# Editing a helical minibinder against a copper-ion-binding protein

A lone tyrosine sits in a loop of the target, a copper-ion-binding protein from Alcaligenaceae. The surface around it includes a pair of cysteines, a histidine and several acidic side chains, and it faces a 91-residue minibinder. Every structure and outcome here comes from computation, with no affinity ever measured.

Target sequence: MQEKFVRVEGMTCNNCVKHVSEALSEIAGVESVDVSLDKAGATIRSAGDIDIEVIRTALDEAGYDLVD

Starting binder: SDEEEEELIEMLERLVEEVEENRDDEDLIHTKIARFGSRLRRHRRRHRLSRRARRRLRELIEEMLRRLAEILGPDADLYAMAREALRMVEQ

Modelled complex:
């Protein structure tokens, strides 16, 4: 079980949380996603390591920015 | 940069129309507003907006806000997203 927190720009509302959660949950190998407006980011839990560029692409397609 | 500003303006002009055209598809509108916001944010990291672009983008976002308020009400999450875009334009 891997756990990774990524910072996300562009989340301004609870509906944004839903869209980010859905986008990240669709990544192969992701088991759960916890999105936090307060922390401006998401905790991603997965069985294996997820390439950061896969995460970036998913967020970008949904209209959000990964903060490195 | 003049080209990037024109692209932002054209994107937003289309988005204002799409809010009305797709008033029954809130998730589609959400994604389109979010993508505009991302594009604006990326531009603002590298550049200040010209006075012309700021004025035009403000006019368009204010029109989008009026349409969103009519369709969904001013307390809707989409309205809040459009207001965040307005803050980015004014900074």
């Amino acid at each position: 079980m891997q756990e990774k927190f990524v910072r996300v720009e562009g989340m301004t509302c609870n509906n944004c949380v839903k869209h980010v959660s859905e986008a990240l949950s669709e990544i192969a190998g992701v088991e759960s996603v916890d999105v936090s407006l307060d922390k401006a980011g998401a905790t991603i839990r997965s069985a294996g390591d997820i390439d950061i560029e896969v995460i970036r692409t998913a967020l970008d397609e949904a209209g959000y920015d990964l903060v490195d | 940069s003049d080209e990037e500003e024109e692209e932002l303006i054209e994107m937003l002009e289309r988005l204002v129309e799409e809010v009305e055209e797709n008033r029954d598809d809130e998730d589609l509108i959400h994604t389109k507003i979010a993508r505009f916001g991302s594009r604006l944010r990326r531009h603002r990291r590298r550049h200040r907006l010209s006075r012309r672009a700021r004025r035009r983008l403000r006019e368009l976002i204010e029109e989008m806000l009026r349409r969103l308020a009519e369709i969904l009400g001013p307390d809707a999450d989409l309205y809040a997203m459009a207001r965040e875009a307005l803050r980015m334009v004014e900074q």

The binder's helix 2 runs from the target's K18 and H19, past that tyrosine, Y64, to the acidic E9, D60 and D65. Helix 4 lies against target residues T12, C13, N15 and C16. Each candidate is made from the parent sequence, meaning the best design so far, and compared with it. Edits always refer to binder positions.

## 1. H30W, A34S and R83A

In helix 2, H30 rests against the target's N15, C16 and H19 and hydrogen-bonds to Y64, while A34 lies against G63 and Y64. R83, in helix 4, has no lasting contact. What these edits produce is far weaker predicted binding.

No reliable complex emerges. Tryptophan may crowd the histidine's space, and serine adds a hydroxyl at a close contact, but neither can be blamed individually.

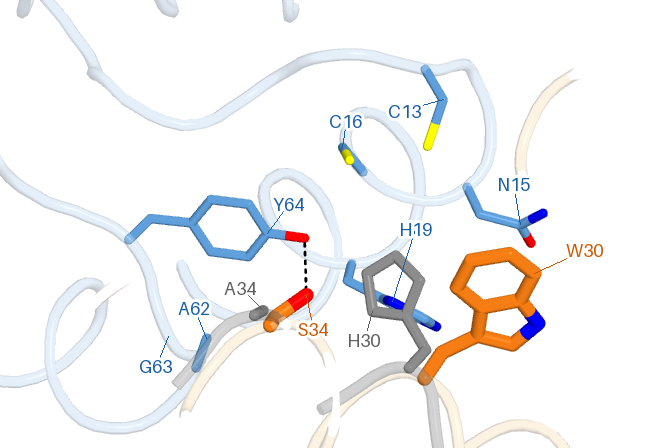
H30W and A34S near target residues N15, C16, H19, G63 and Y64, with old side chains in gray, new ones in orange and the target in blue. The close-ups each come from a single predicted structure, whose polar contacts are dashed; the text goes by what most predictions agree on, which may be fewer bonds.

## 2. H30F, A34E and E84L

The same helix 2 positions beside the target's Y64 change, along with E84, which touches the target's T12 from helix 4. Computationally, this binder compares very unfavorably with the parent sequence.

Its placement is uncertain. Phenylalanine cannot reproduce the histidine's hydrogen bond, and glutamate brings bulk and charge close to an already acidic loop. Either could contribute, as could E84L.

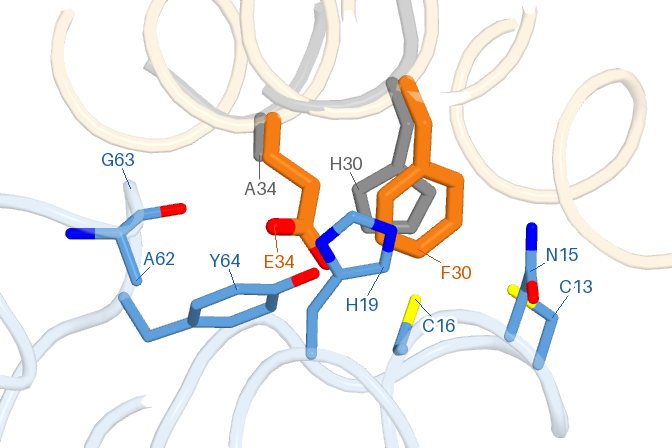
H30F and A34E, laid onto the earlier design's pose, near target residues C16, H19, G63 and Y64.

## 3. A34T and R41L

A34 sits against the target's G63 and Y64. Farther along helix 2, R41 leans on the target's E9 and forms a salt bridge with D65. Toward the target, this variant is predicted to be much the weaker binder.

There is no dependable pose to inspect. Leucine cannot pair with a carboxylate, and branched threonine may fit poorly where alanine sat.

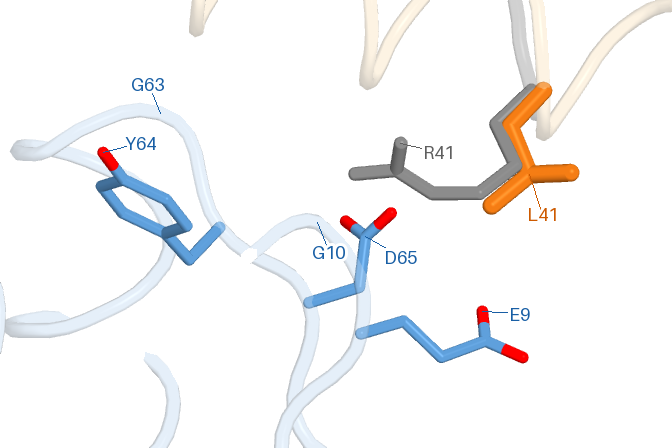
R41L, overlaid on the earlier design's pose, beside target residues E9 and D65.

## 4. M81W

M81, in helix 4, nestles against the target's C13 and C16. The edit produces a large drop in modelled binding.

The binder no longer docks convincingly, and here one edit is responsible. Methionine is slender and flexible, so it can probably adapt to the cysteines in a way that a broad, rigid indole cannot.

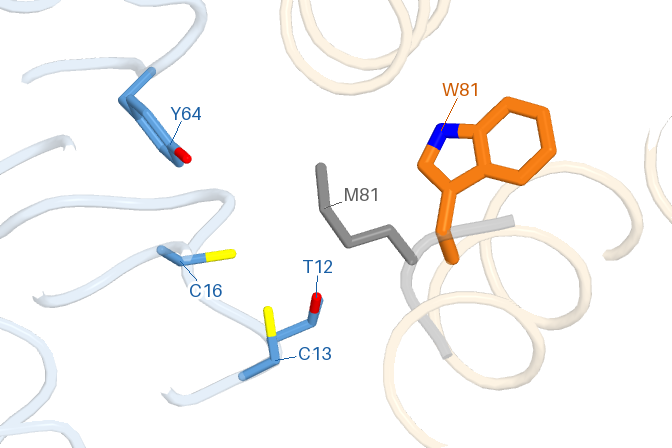
M81W beside target residues T12, C13, C16 and Y64.

## 5. E26F and D27P

Early in helix 2, E26 only grazes the target's N15. D27 forms a salt bridge with K18, and both hydrogen-bonds to and rests against H19. In the calculation, this candidate binds far less favorably than the parent sequence.

No trustworthy arrangement is found. Proline removes the carboxylate and may alter the local backbone, although E26F could share the blame.

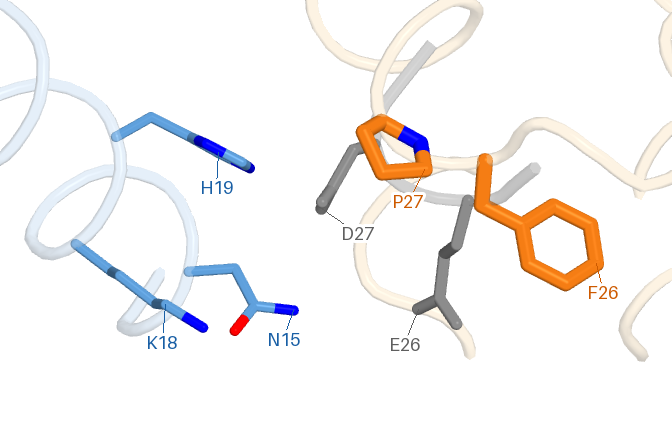
E26F and D27P near target residues N15, K18 and H19.

## 6. E70R and M88Q

Neither E70 in helix 3 nor M88 in helix 4 keeps contact with the target. Of variant and parent sequence, the variant is the stronger predicted binder, so both edits are carried forward.

The new residues also stay clear of the target, while the binder's R35 now lies against G63 as well as hydrogen-bonding to the backbone of E61. A more positive charge might suit the acidic site, but the contacts give no clear explanation.

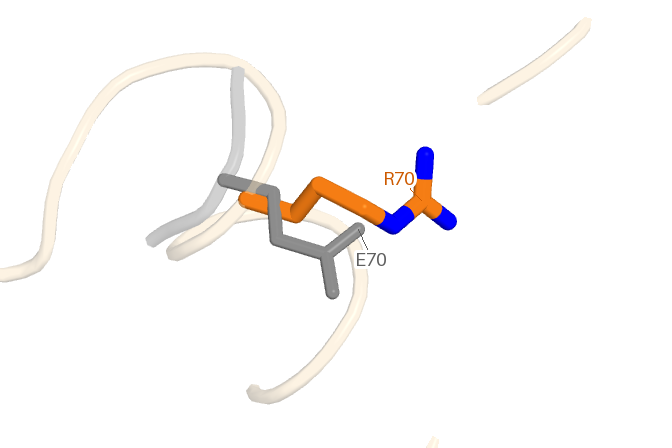
E70R, with no target residue near enough to be drawn.

## 7. R35Q, R42M and M81E

R35 meets the target's E61 backbone and G63, R42 forms salt bridges with D60 and D65, and M81 covers the cysteines. Together, the edits give much weaker predicted binding.

The model cannot place this binder with confidence. Positive charge is stripped from the helix facing the acidic patch, and a carboxylate replaces a nonpolar contact. Both changes look costly, though their shares are unknown.

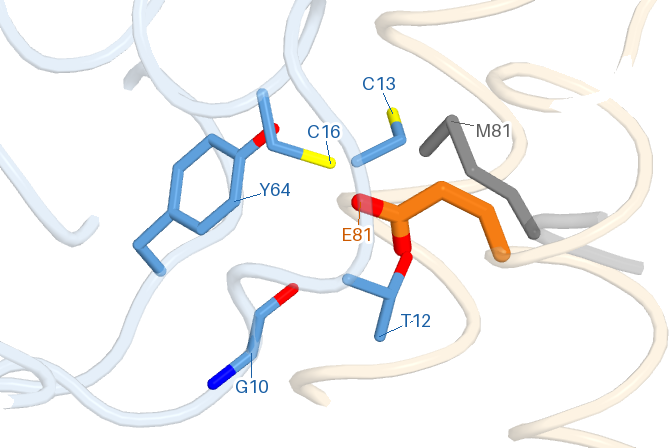
M81E, superimposed on the earlier design's pose, near target residues C13 and C16.

## 8. G37R

G37 lies in helix 2, with no side chain and no steady target contact. Computationally, the binder carrying G37R compares favorably with the parent sequence and takes its place.

R37 hydrogen-bonds to the target's T12 and the backbone of G10. Elsewhere, the binder's D77 shifts its hydrogen bond from the backbone of N15 to the side chain and leaves C13, while R45 loses a salt bridge with D65. The gain probably comes from a long hydrogen-bond donor reaching a previously unused part of the loop. Replacing glycine may also steady the helix.

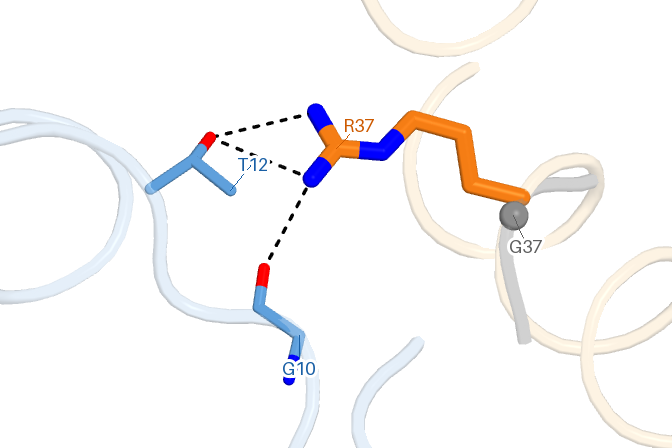
G37R beside target residues G10 and T12.

## 9. E90D

E90, near the end of helix 4, has no persistent target contact. The variant is predicted to be neither stronger nor weaker, and the edit is not kept.

D90 likewise stays off the interface, and the binder's R35 slips away from G63. Shortening a remote side chain while keeping its charge seems to matter little.

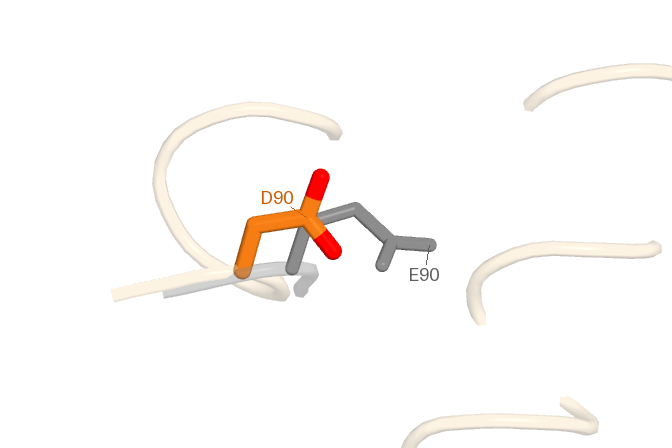
E90D, with no target residue within drawing range.

## 10. D75E and E84D

D75 occupies a binder loop without engaging the target, and E84 by now only brushes the target's T12. These edits leave predicted binding essentially unaltered, so the parent sequence stays.

Neither new residue holds a contact, though the binder's D77 returns to C13. Both swaps preserve charge at the margins of the interface, which may explain the tolerance.

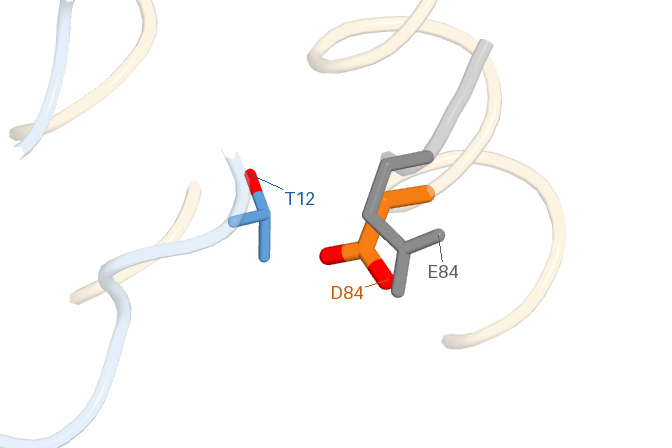
E84D, from the candidate also carrying D75E, near target residue T12.

## 11. E84D

The helix 4 glutamate that skims the target's T12 is now shortened on its own. In the model, this binder performs comparably to the parent sequence, which is retained.

D84 makes no lasting contact, and the binder's D77 touches C13 but loses its hydrogen bond to N15. The light touch on T12 appears dispensable.

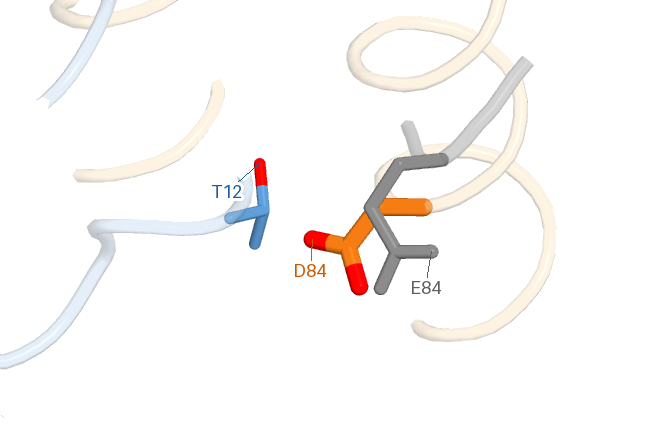
E84D alone, near target residue T12.

## 12. S1G, L72Y and E84D

S1 at the binder's N-terminus and L72 in helix 3 have no regular target contacts, while E84 just reaches T12. This variant is the stronger binder by prediction and becomes the parent sequence, with all three edits.

G1 and Y72 remain off the interface, and D84 grazes T12. The binder's D77 and M81 regain contact with C13, and D77 again hydrogen-bonds to the N15 backbone. Since E84D alone makes little difference, the other edits or the combination may be seating helix 4 better.

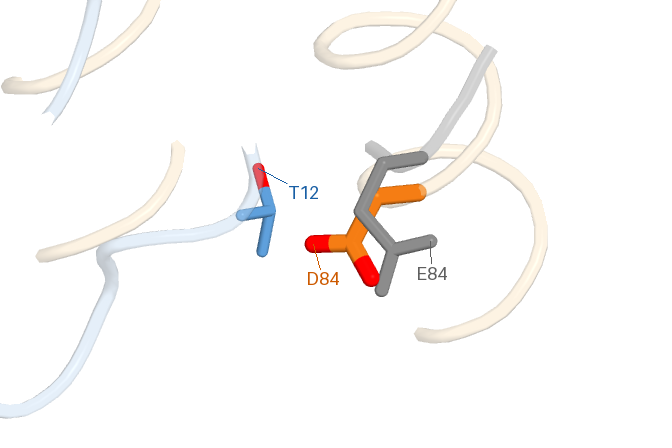
E84D, from the candidate also carrying S1G and L72Y, near target residue T12.

## 13. R35Y, R41W and D77G

R35 contacts the target's E61 and G63, and R41 now forms salt bridges with both E9 and D65. D77 lies against C13 and N15 and hydrogen-bonds to the latter's backbone. The result is a steep loss of predicted binding.

No credible pose remains. Aromatic rings cannot replace the arginines' charge, and glycine removes a contacting side chain, so several parts of the interface may suffer at once.

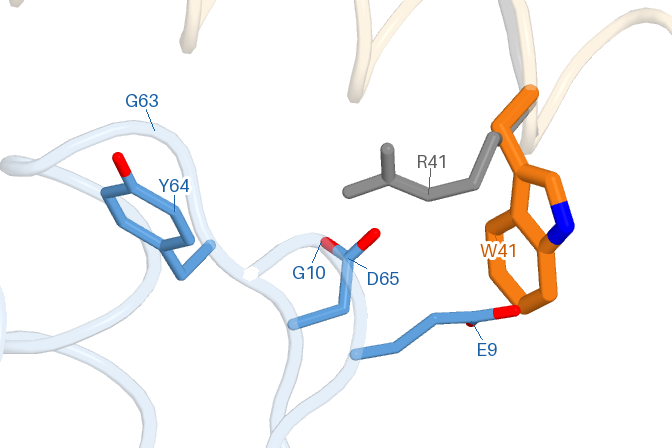
R41W, placed on the earlier design's pose, near target residues E9 and D65.

## 14. R37F and R42K

R37 hydrogen-bonds to the target's G10 and T12, and R42 bridges D60 and D65. Computed binding is far less favorable than for the parent sequence.

F37 finds no stable contact, and K42 pairs only with D60. The binder's S38 gains contact with G63, but D27 loses its hydrogen bond to H19, R41 its salt bridge with E9, and M81 its contact with C13. Phenylalanine lacks donors, and lysine may span neighboring carboxylates less well than arginine, but the effects cannot be separated.

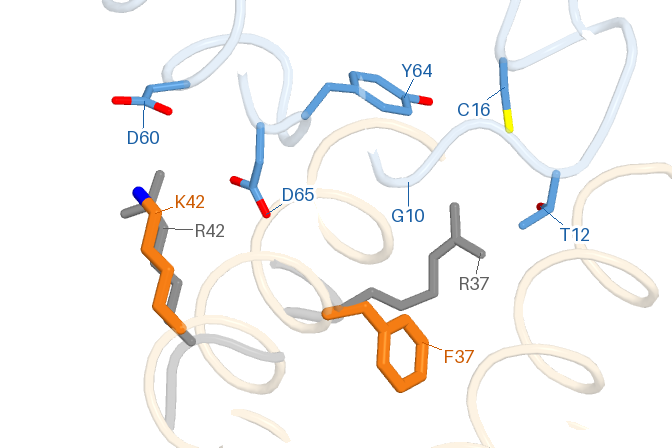
R37F and R42K near target residues G10, T12, D60 and D65.

## 15. H30N, R37M and R42L

H30 fits among the target's N15, C16, H19 and Y64, R37 reaches G10 and T12, and R42 pairs with D60 and D65. This variant is expected to be a far weaker binder.

Its docking is unresolved. Methionine and leucine keep some bulk but none of arginine's polar chemistry, and asparagine, though polar, lacks the histidine's ring. Any of these losses could matter.

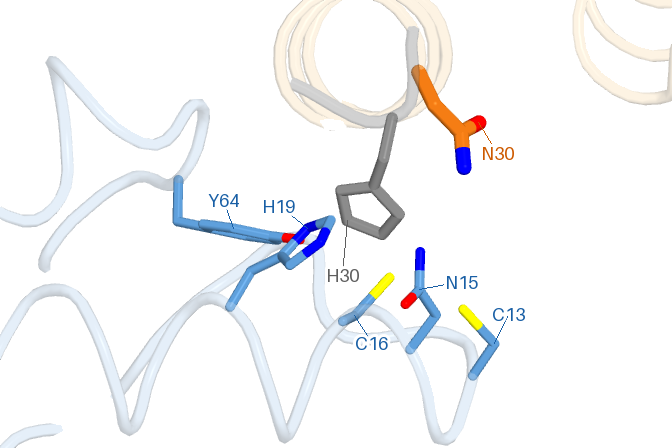
H30N among target residues N15, C16, H19 and Y64.

## 16. D27Q and T31V

D27 engages the target's K18 and H19, while T31, a turn along helix 2, lightly touches H19, E61 and A62. The edits produce weaker predicted binding and are dropped.

Q27 still rests against H19, but the hydrogen bond and the K18 salt bridge are gone. V31 keeps the same faint contacts as threonine. The lost carboxylate is the likelier cause, although it is not tested alone.

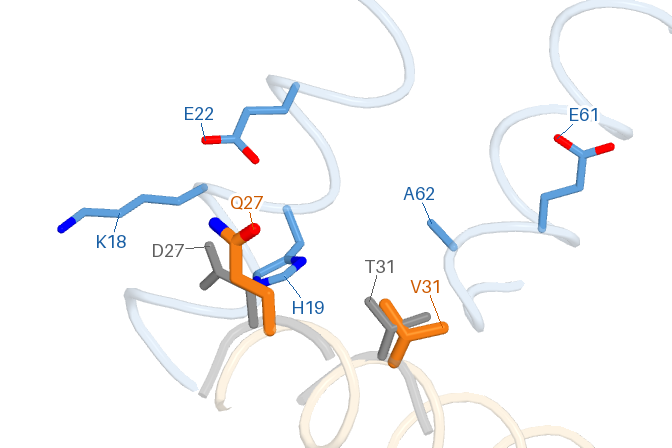
D27Q and T31V near target residues K18, H19, E61 and A62.

## What the predictions favor

The best design is candidate 12, carrying S1G, G37R, E70R, L72Y, E84D and M88Q. It has a confidently modelled interface and far better predicted binding than the starting binder.

Final sequence: GDEEEEELIEMLERLVEEVEENRDDEDLIHTKIARFRSRLRRHRRRHRLSRRARRRLRELIEEMLRRLARIYGPDADLYAMARDALRQVEQ

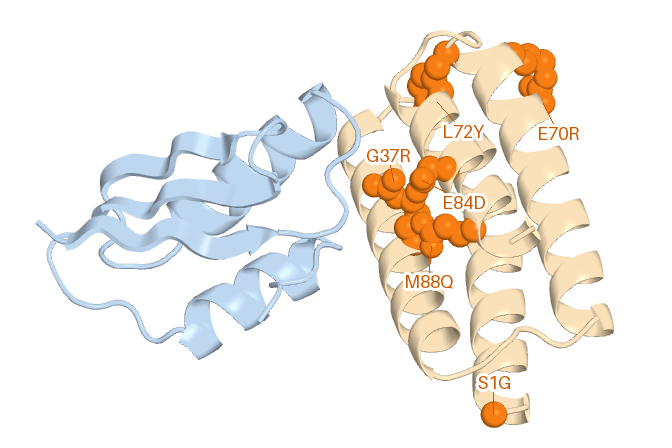
The final complex, with the target in pale blue, the binder in pale orange and side chains that differ from the start as orange spheres.

The predictions favor a helix 2 that matches the target's charges. Aspartate at binder position 27 meets K18 and H19, while arginines at 41, 42 and 45 meet the acidic patch of E9, D60 and D65, with S38 hydrogen-bonding to D65. R35 reaches the E61 backbone, and arginine at 37, the only edit to improve predicted binding by itself, engages G10 and T12.

Around the target's Y64 and cysteines, the favored design keeps a hydrogen-bonding histidine at 30, a small alanine at 34 and a flexible methionine at 81, with D77 against C13 and N15. Shortening the acids at 84 and 90 is tolerated.

The clearest edit to avoid is tryptophan at 81. Candidates that replace H30, enlarge A34, remove the charge at 27 or exchange interface arginines also fare poorly in the predictions, though these warnings rest on combined edits.